An arginine on one of the target's helices sits within reach of three acidic side chains from the starting binder. The target is a bAvd-like domain-containing protein from Oceanospirillales, and the binder is a helical minibinder of 93 residues. Every structure and binding effect here comes from computation rather than measurement.

Target sequence: MGGSQFILRQKLEDFSFYFFPIIDRFPTREKWALCSQIKNCVYRLMRRCIQVEKSRDKRRFAFEMDVDMELLRYLIRLAHKSRYLNSKRLQTVSQKVGELGRILGGMLRSFGVQP

Starting binder: SIEYLEGVVDQAEDRVENDNKEQNGSGEPVDYGEVLASLIRAQAGLREVLRTSTDPKVRALAIKLLKLAAKVFAKALAKSPEGLAEAMEILAQ

Computed backbone of the complex, before any changes:
């Protein structure tokens, strides 16, 4: 029951170690725009994992994570449309986000929250 | 971490593969000294992962990344033979 938020936080950390160096090479104008939005979204997801662990209001934080996961997918798609990510890199990042999404989906189902 | 090393190798691949496409974009010319230095450091890290890890998935990824890093290194060196000397200067710092 209580292991999935810990696993998801670990996987989010792993994702950040992979992806953040890549986005750091986006054009400098994006440092305080797209890059910061991606980083903030991932950090917020990490924070929500901690809140799910520590709070009785688990459904609320799990719902907020579902919203942030959709935002993350959108921001990655925007990076690709802007040509900051090529198709090969988009595929790799999407596979990693897919793994995060599956863990979150299992967590949502365990709390009775539908994606 | 293996995820960081994966990112380094993937980034290097993208820089080398996209070099000709940068001529019309806002991107800067590829610094092959930096690319080659990063690949040398990544390969050392990946060999350390293989020496210390017992996780079959981690080991398999490290082997895959070592093979990819070798291919990218060869391509980068072919594009900039003088880049290796530049890389050695960077690594000596």

That arginine is the target's Arg89, and it forms salt bridges with Asp10, Glu13 and Asp14 on the binder's first helix. Nearby, the target offers more positive charge in Arg25, Lys88 and Lys96, along with a greasier patch around Phe17, Tyr18, Pro21 and Ile22. Each round mutates the current lead, beginning with this design.

Round 1 changes the binder's tyrosine 4 to arginine: a probable impairment. Tyr4, in the first helix, rests against the target's Pro21, while the arginine variant has no reliable pose. A flat aromatic ring likely suits proline's nonpolar surface better than a flexible, charged chain does.

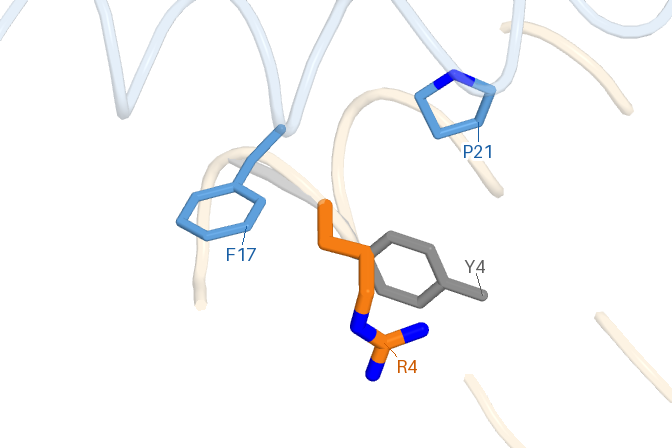
Tyrosine 4 to arginine, overlaid on the earlier pose near Phe17 and Pro21, with the old side chain gray, the new one orange and target residues blue. Throughout, dashed lines are the polar contacts of just the one model drawn; the text follows the consensus of the predictions, so the two can differ.

In round 2, aspartate 10 to glutamate appears to compromise predicted binding. Asp10 hydrogen-bonds to the target's Tyr18, pairs with Arg89 and lies against both. Glutamate keeps the charge, yet the model cannot place the binder with confidence, suggesting that one extra carbon upsets a close fit.

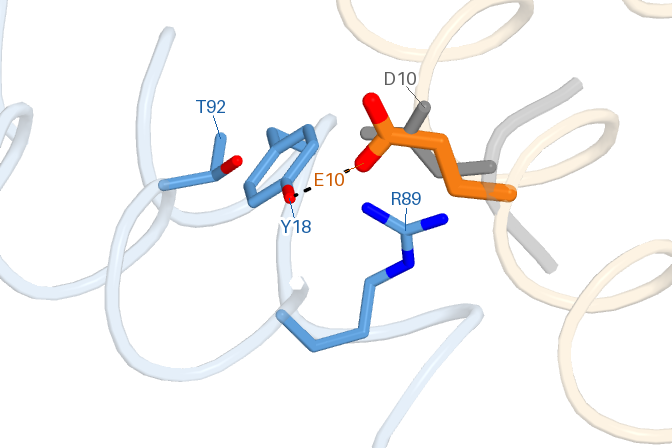
Aspartate 10 to glutamate, with the target's Tyr18, Arg89 and Thr92.

Introducing glutamate 13 to aspartate in round 3 decreases predicted affinity. Glu13 bridges the target's Lys88 and Arg89, and with aspartate the pose becomes uncertain. The shorter acid may struggle to reach both partners.

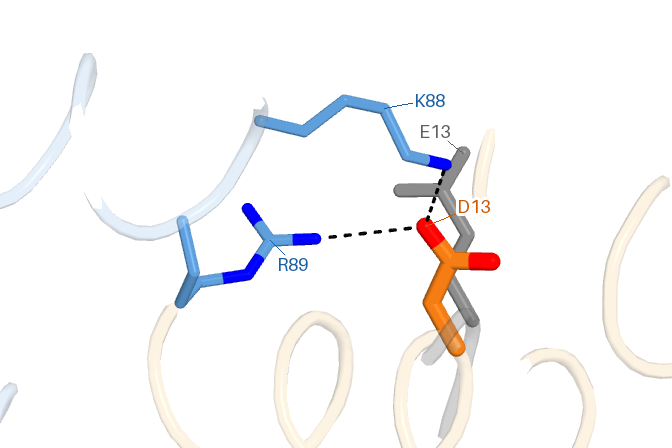
Glutamate 13 to aspartate, with the target's Lys88 and Arg89.

Round 4 takes glutamate 3 to lysine, and modelled binding moves downward. Glu3 touches the target's Asp14, a like charge, so reversing it looks attractive on paper. But no dependable pose emerges, perhaps because the target's positive Lys96 is also nearby.

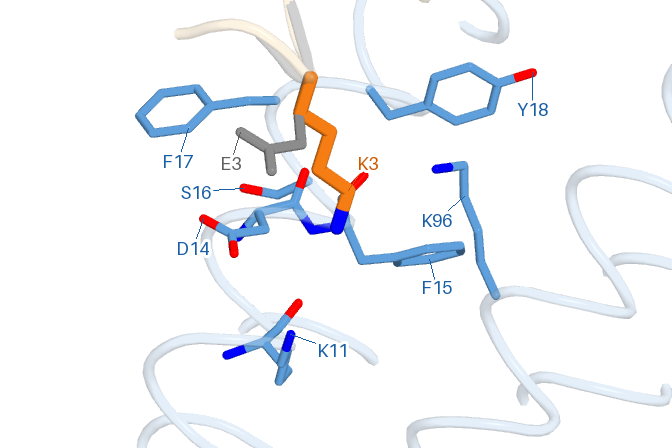
Glutamate 3 to lysine, overlaid on the earlier pose near the target's Asp14, Phe17, Tyr18 and Lys96.

Glutamate 6 to serine, in round 5, is a probable setback. Glu6 lies against the target's Tyr18 and forms a salt bridge with Lys96. Small, neutral serine is poorly equipped for either job, which may be why its pose is unresolved.

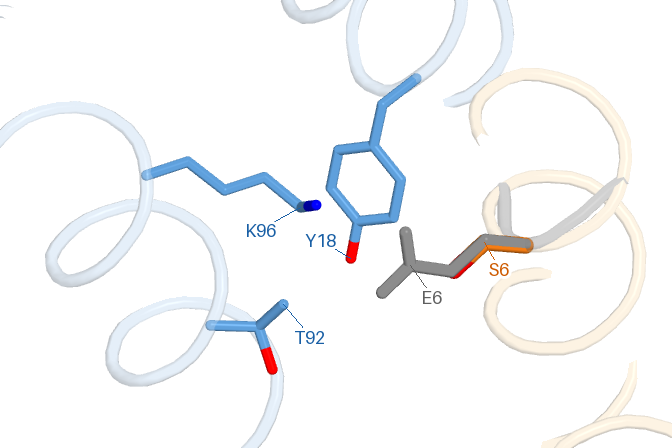
Glutamate 6 to serine, overlaid on the earlier pose near the target's Tyr18, Thr92 and Lys96.

In round 6, glutamine 43 to methionine appears to boost predicted binding. Neither side chain at this second-helix position keeps contact with the target, so the interface offers no explanation. Methionine might improve the binder's own packing. This variant becomes the current lead.

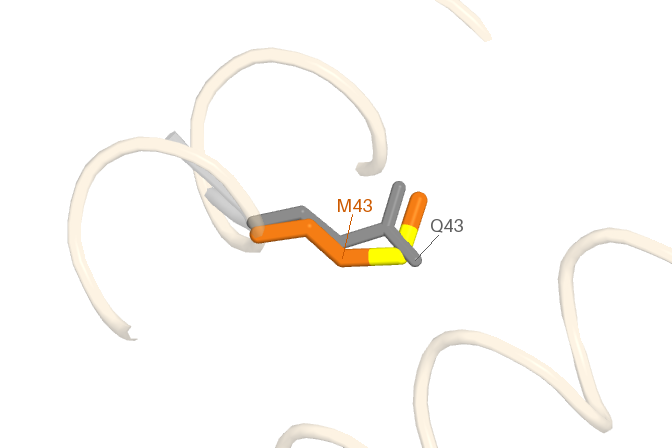
Glutamine 43 to methionine, with no target residue close enough to draw.

Introducing glutamate 13 to alanine in round 7 sharply decreases predicted affinity. A methyl group cannot replace the salt bridges to the target's Lys88 and Arg89, and the binder has no convincing placement. Losing the charge seems costlier than shortening the side chain.

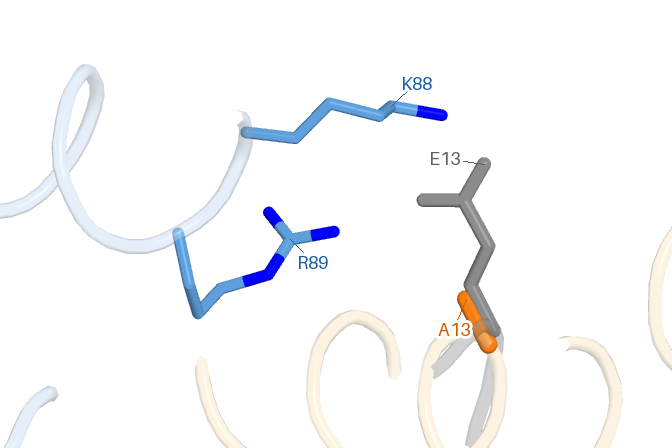
Glutamate 13 to alanine, with the target's Lys88 and Arg89.

With glutamine 23 to lysine in round 8, modelled binding falls. From a binder loop, Gln23 grazes the target's stretch from Arg83 to Asn86, whereas lysine makes no lasting contact. Added positive charge may be unwelcome here, though such faint contacts are thin evidence.

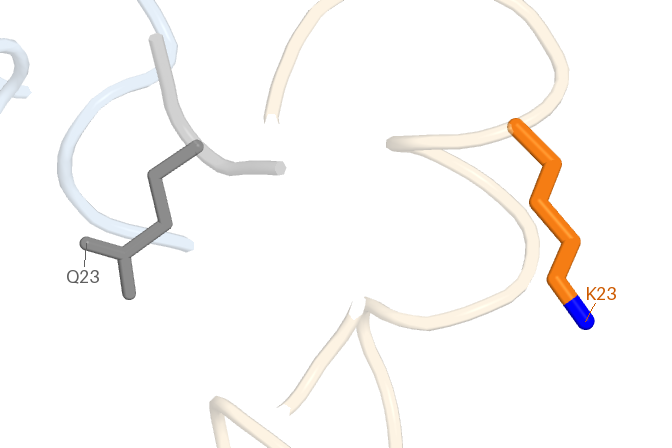
Glutamine 23 to lysine, with the old binder overlaid on the new pose and no target residue close enough to draw.

Round 9 tries glutamate 6 to aspartate: a probable large impairment. The charge survives, but the pose that put Glu6 against the target's Tyr18 and Lys96 is no longer trustworthy. Together with serine, this suggests that the position needs glutamate's reach.

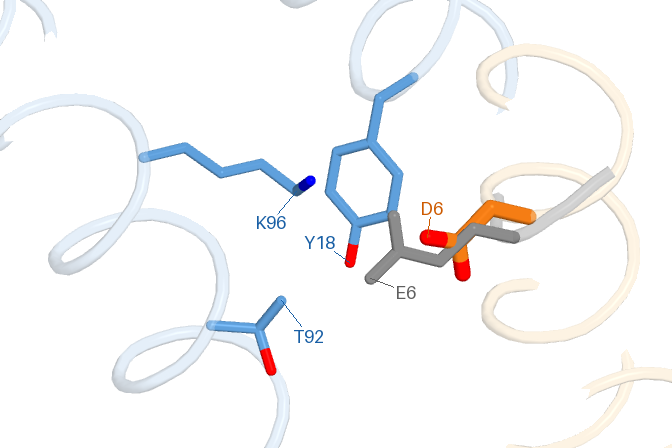
Glutamate 6 to aspartate, with the target's Tyr18, Thr92 and Lys96.

In round 10, glutamate 34 to alanine appears to weaken computed binding. This second-helix glutamate forms a salt bridge with the target's Arg25 in the starting design but only brushes it in the current lead. Alanine loses even that, so a loose attraction may still count.

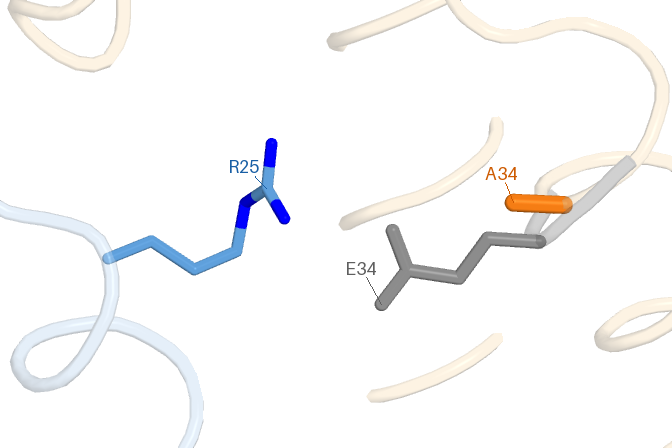
Glutamate 34 to alanine, with the target's Arg25.

Introducing glutamate 34 to glutamine in round 11 also lowers predicted affinity. Glutamine is about the same size but neutral, and it too gives up the light touch on the target's Arg25. That points to charge as the useful feature.

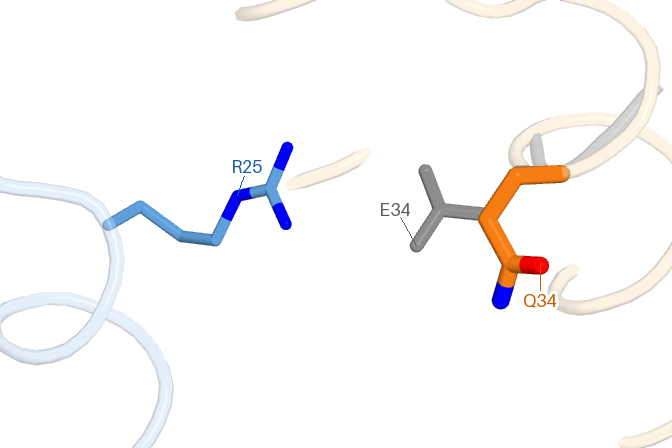
Glutamate 34 to glutamine, with the target's Arg25.

Round 12 swaps tyrosine 4 to tryptophan, and modelled binding moves downward. Where tyrosine sits against the target's Pro21, the larger ring system only skims Pro21 and Phe17. Being aromatic seems insufficient without the right shape.

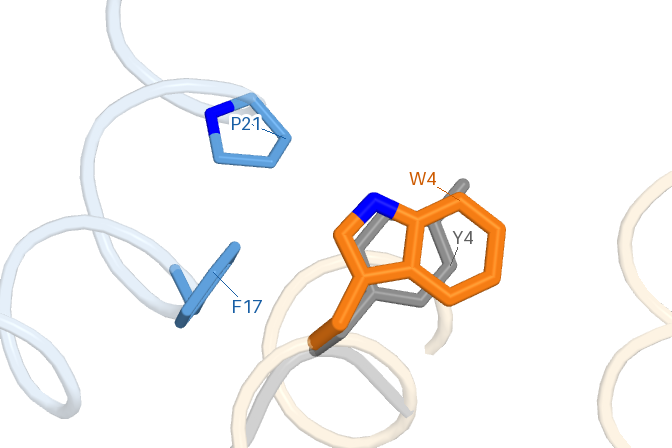
Tyrosine 4 to tryptophan, with the target's Phe17 and Pro21.

Asparagine 18 to glutamine, in round 13, is a probable loss. The binder's Asn18, further along the first helix, makes glancing contact with the target's Asn86, and the longer amide does not hold it. So small a change in contacts leaves the cause unclear.

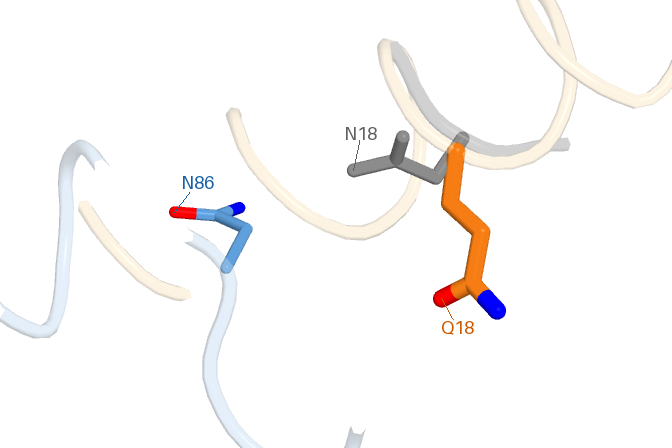
Asparagine 18 to glutamine, with the target's Asn86.

In round 14, glutamate 89 to alanine appears to strengthen computed binding. This position in the binder's fourth helix has no stable target contact before or after, so any benefit is presumably indirect, perhaps through alanine's preference for helices. The mutation joins Met43 in the current lead.

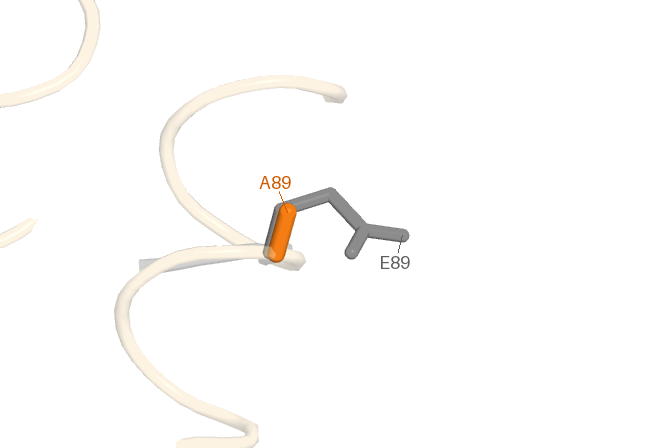
Glutamate 89 to alanine, with no target residue close enough to draw.

Introducing glutamate 3 to arginine in round 15 greatly decreases predicted affinity. Arginine still touches the target's Asp14 but now sits near the like charge of Lys96. Elsewhere, the binder's Asp10 gains a backbone hydrogen bond with Arg89, while its Arg15 stops leaning on Arg25. Repulsion from Lys96 would fit both positive residues tried here.

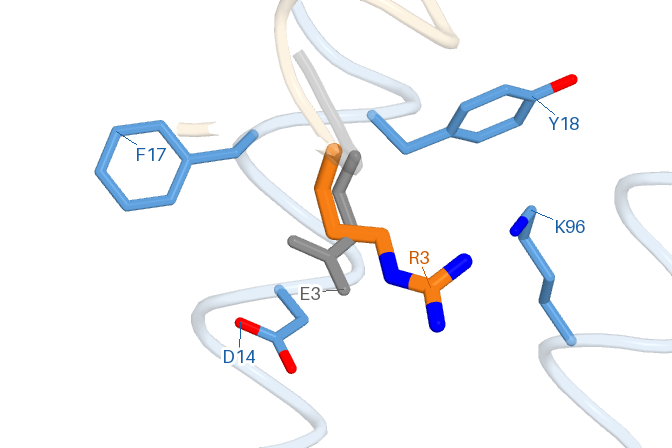
Glutamate 3 to arginine, with the target's Asp14, Phe17, Tyr18 and Lys96.

After glutamate 6 to tyrosine in round 16, modelled binding drops steeply. A ring could in principle stack on the target's Tyr18, but it cannot form Glu6's salt bridge to Lys96, and the pose is unsettled. The three substitutions suggest that both length and charge matter.

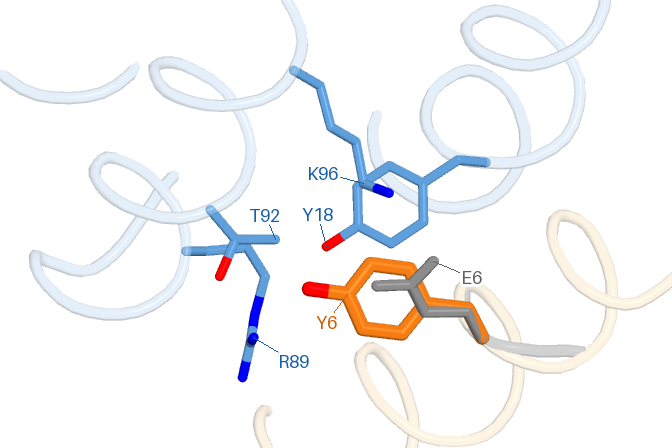
Glutamate 6 to tyrosine, overlaid on the earlier pose near the target's Tyr18, Arg89, Thr92 and Lys96.

Round 17 brings glutamate 13 to leucine: a probable major impairment. The salt bridges to the target's Lys88 and Arg89 give way to a marginal contact with Arg89. Nonpolar bulk looks like a poor substitute for an acid between two positive charges.

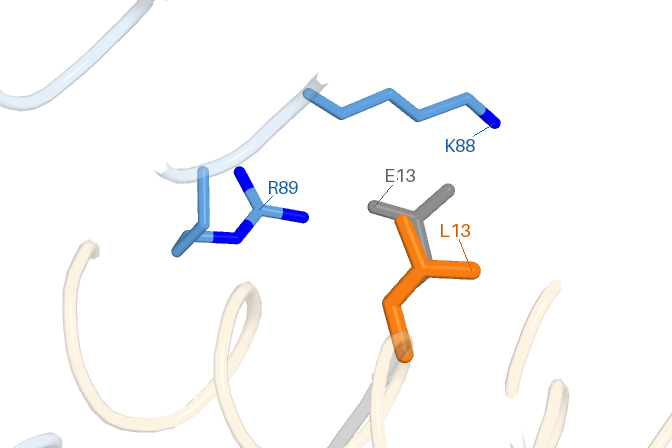
Glutamate 13 to leucine, with the target's Lys88 and Arg89.

In round 18, glutamine 11 to alanine appears to boost predicted binding substantially. Gln11 hydrogen-bonds to the backbone of the target's Pro21 and lies against Arg25, while alanine nestles against Ile22. Three more binder contacts appear: Tyr4 with Phe17, Val8 with Pro21 and Ser26 with Pro27. The smaller side chain probably lets the first helix settle closer, repaying the lost hydrogen bond. This becomes the current lead.

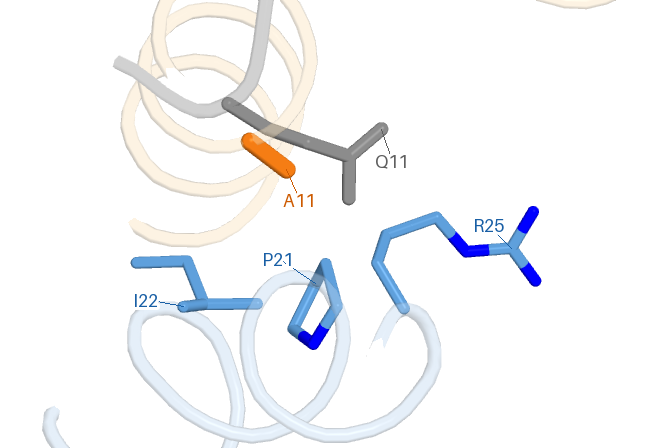
Glutamine 11 to alanine, with the target's Pro21, Ile22 and Arg25.

Introducing glutamate 13 to alanine into this new lead, in round 19, reduces predicted affinity. Both salt bridges, to the target's Lys88 and Arg89, disappear, and alanine finds no steady partner. The penalty is milder than in round 7, possibly because the added packing cushions it.

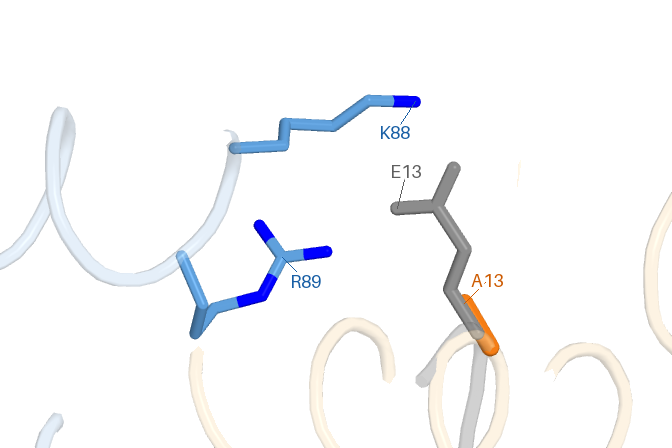
Glutamate 13 to alanine, with the target's Lys88 and Arg89.

The best design overall is the round 18 lead, carrying Ala11, Met43 and Ala89. It has a confidently modelled interface and is predicted to bind far better than the start.

Final binder: SIEYLEGVVDAAEDRVENDNKEQNGSGEPVDYGEVLASLIRAMAGLREVLRTSTDPKVRALAIKLLKLAAKVFAKALAKSPEGLAEAMAILAQ

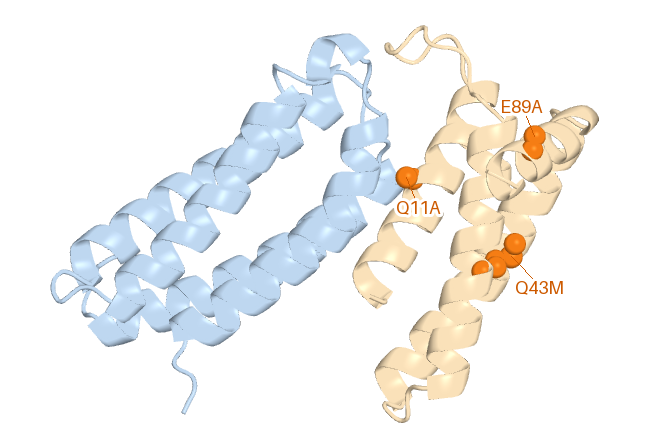
The final complex, with the target pale blue, the binder pale orange and the side chains that differ from the start as orange spheres.

The predictions favor a binder that meets this target's positive charges with acids of the right length: glutamate at 6 for Lys96, aspartate at 10 for Tyr18 and Arg89, glutamate at 13 for Lys88 and Arg89, and glutamate at 34 for Arg25. The final model also has the binder's Asp14 engaging Asn86 and Arg89, and its Glu28 hydrogen-bonding to Thr28, though neither was varied.

Against the target's Phe17, Pro21 and Ile22, the models prefer a snug, largely nonpolar face made of Tyr4, Val8 and a small Ala11. Away from the interface, they favor Met43 and Ala89. They disfavor positive charge at binder positions 3, 4 and 23, larger side chains at 4, 11 and 18, resizing the acids at 6, 10 and 13, and neutralizing those at 6, 13 and 34.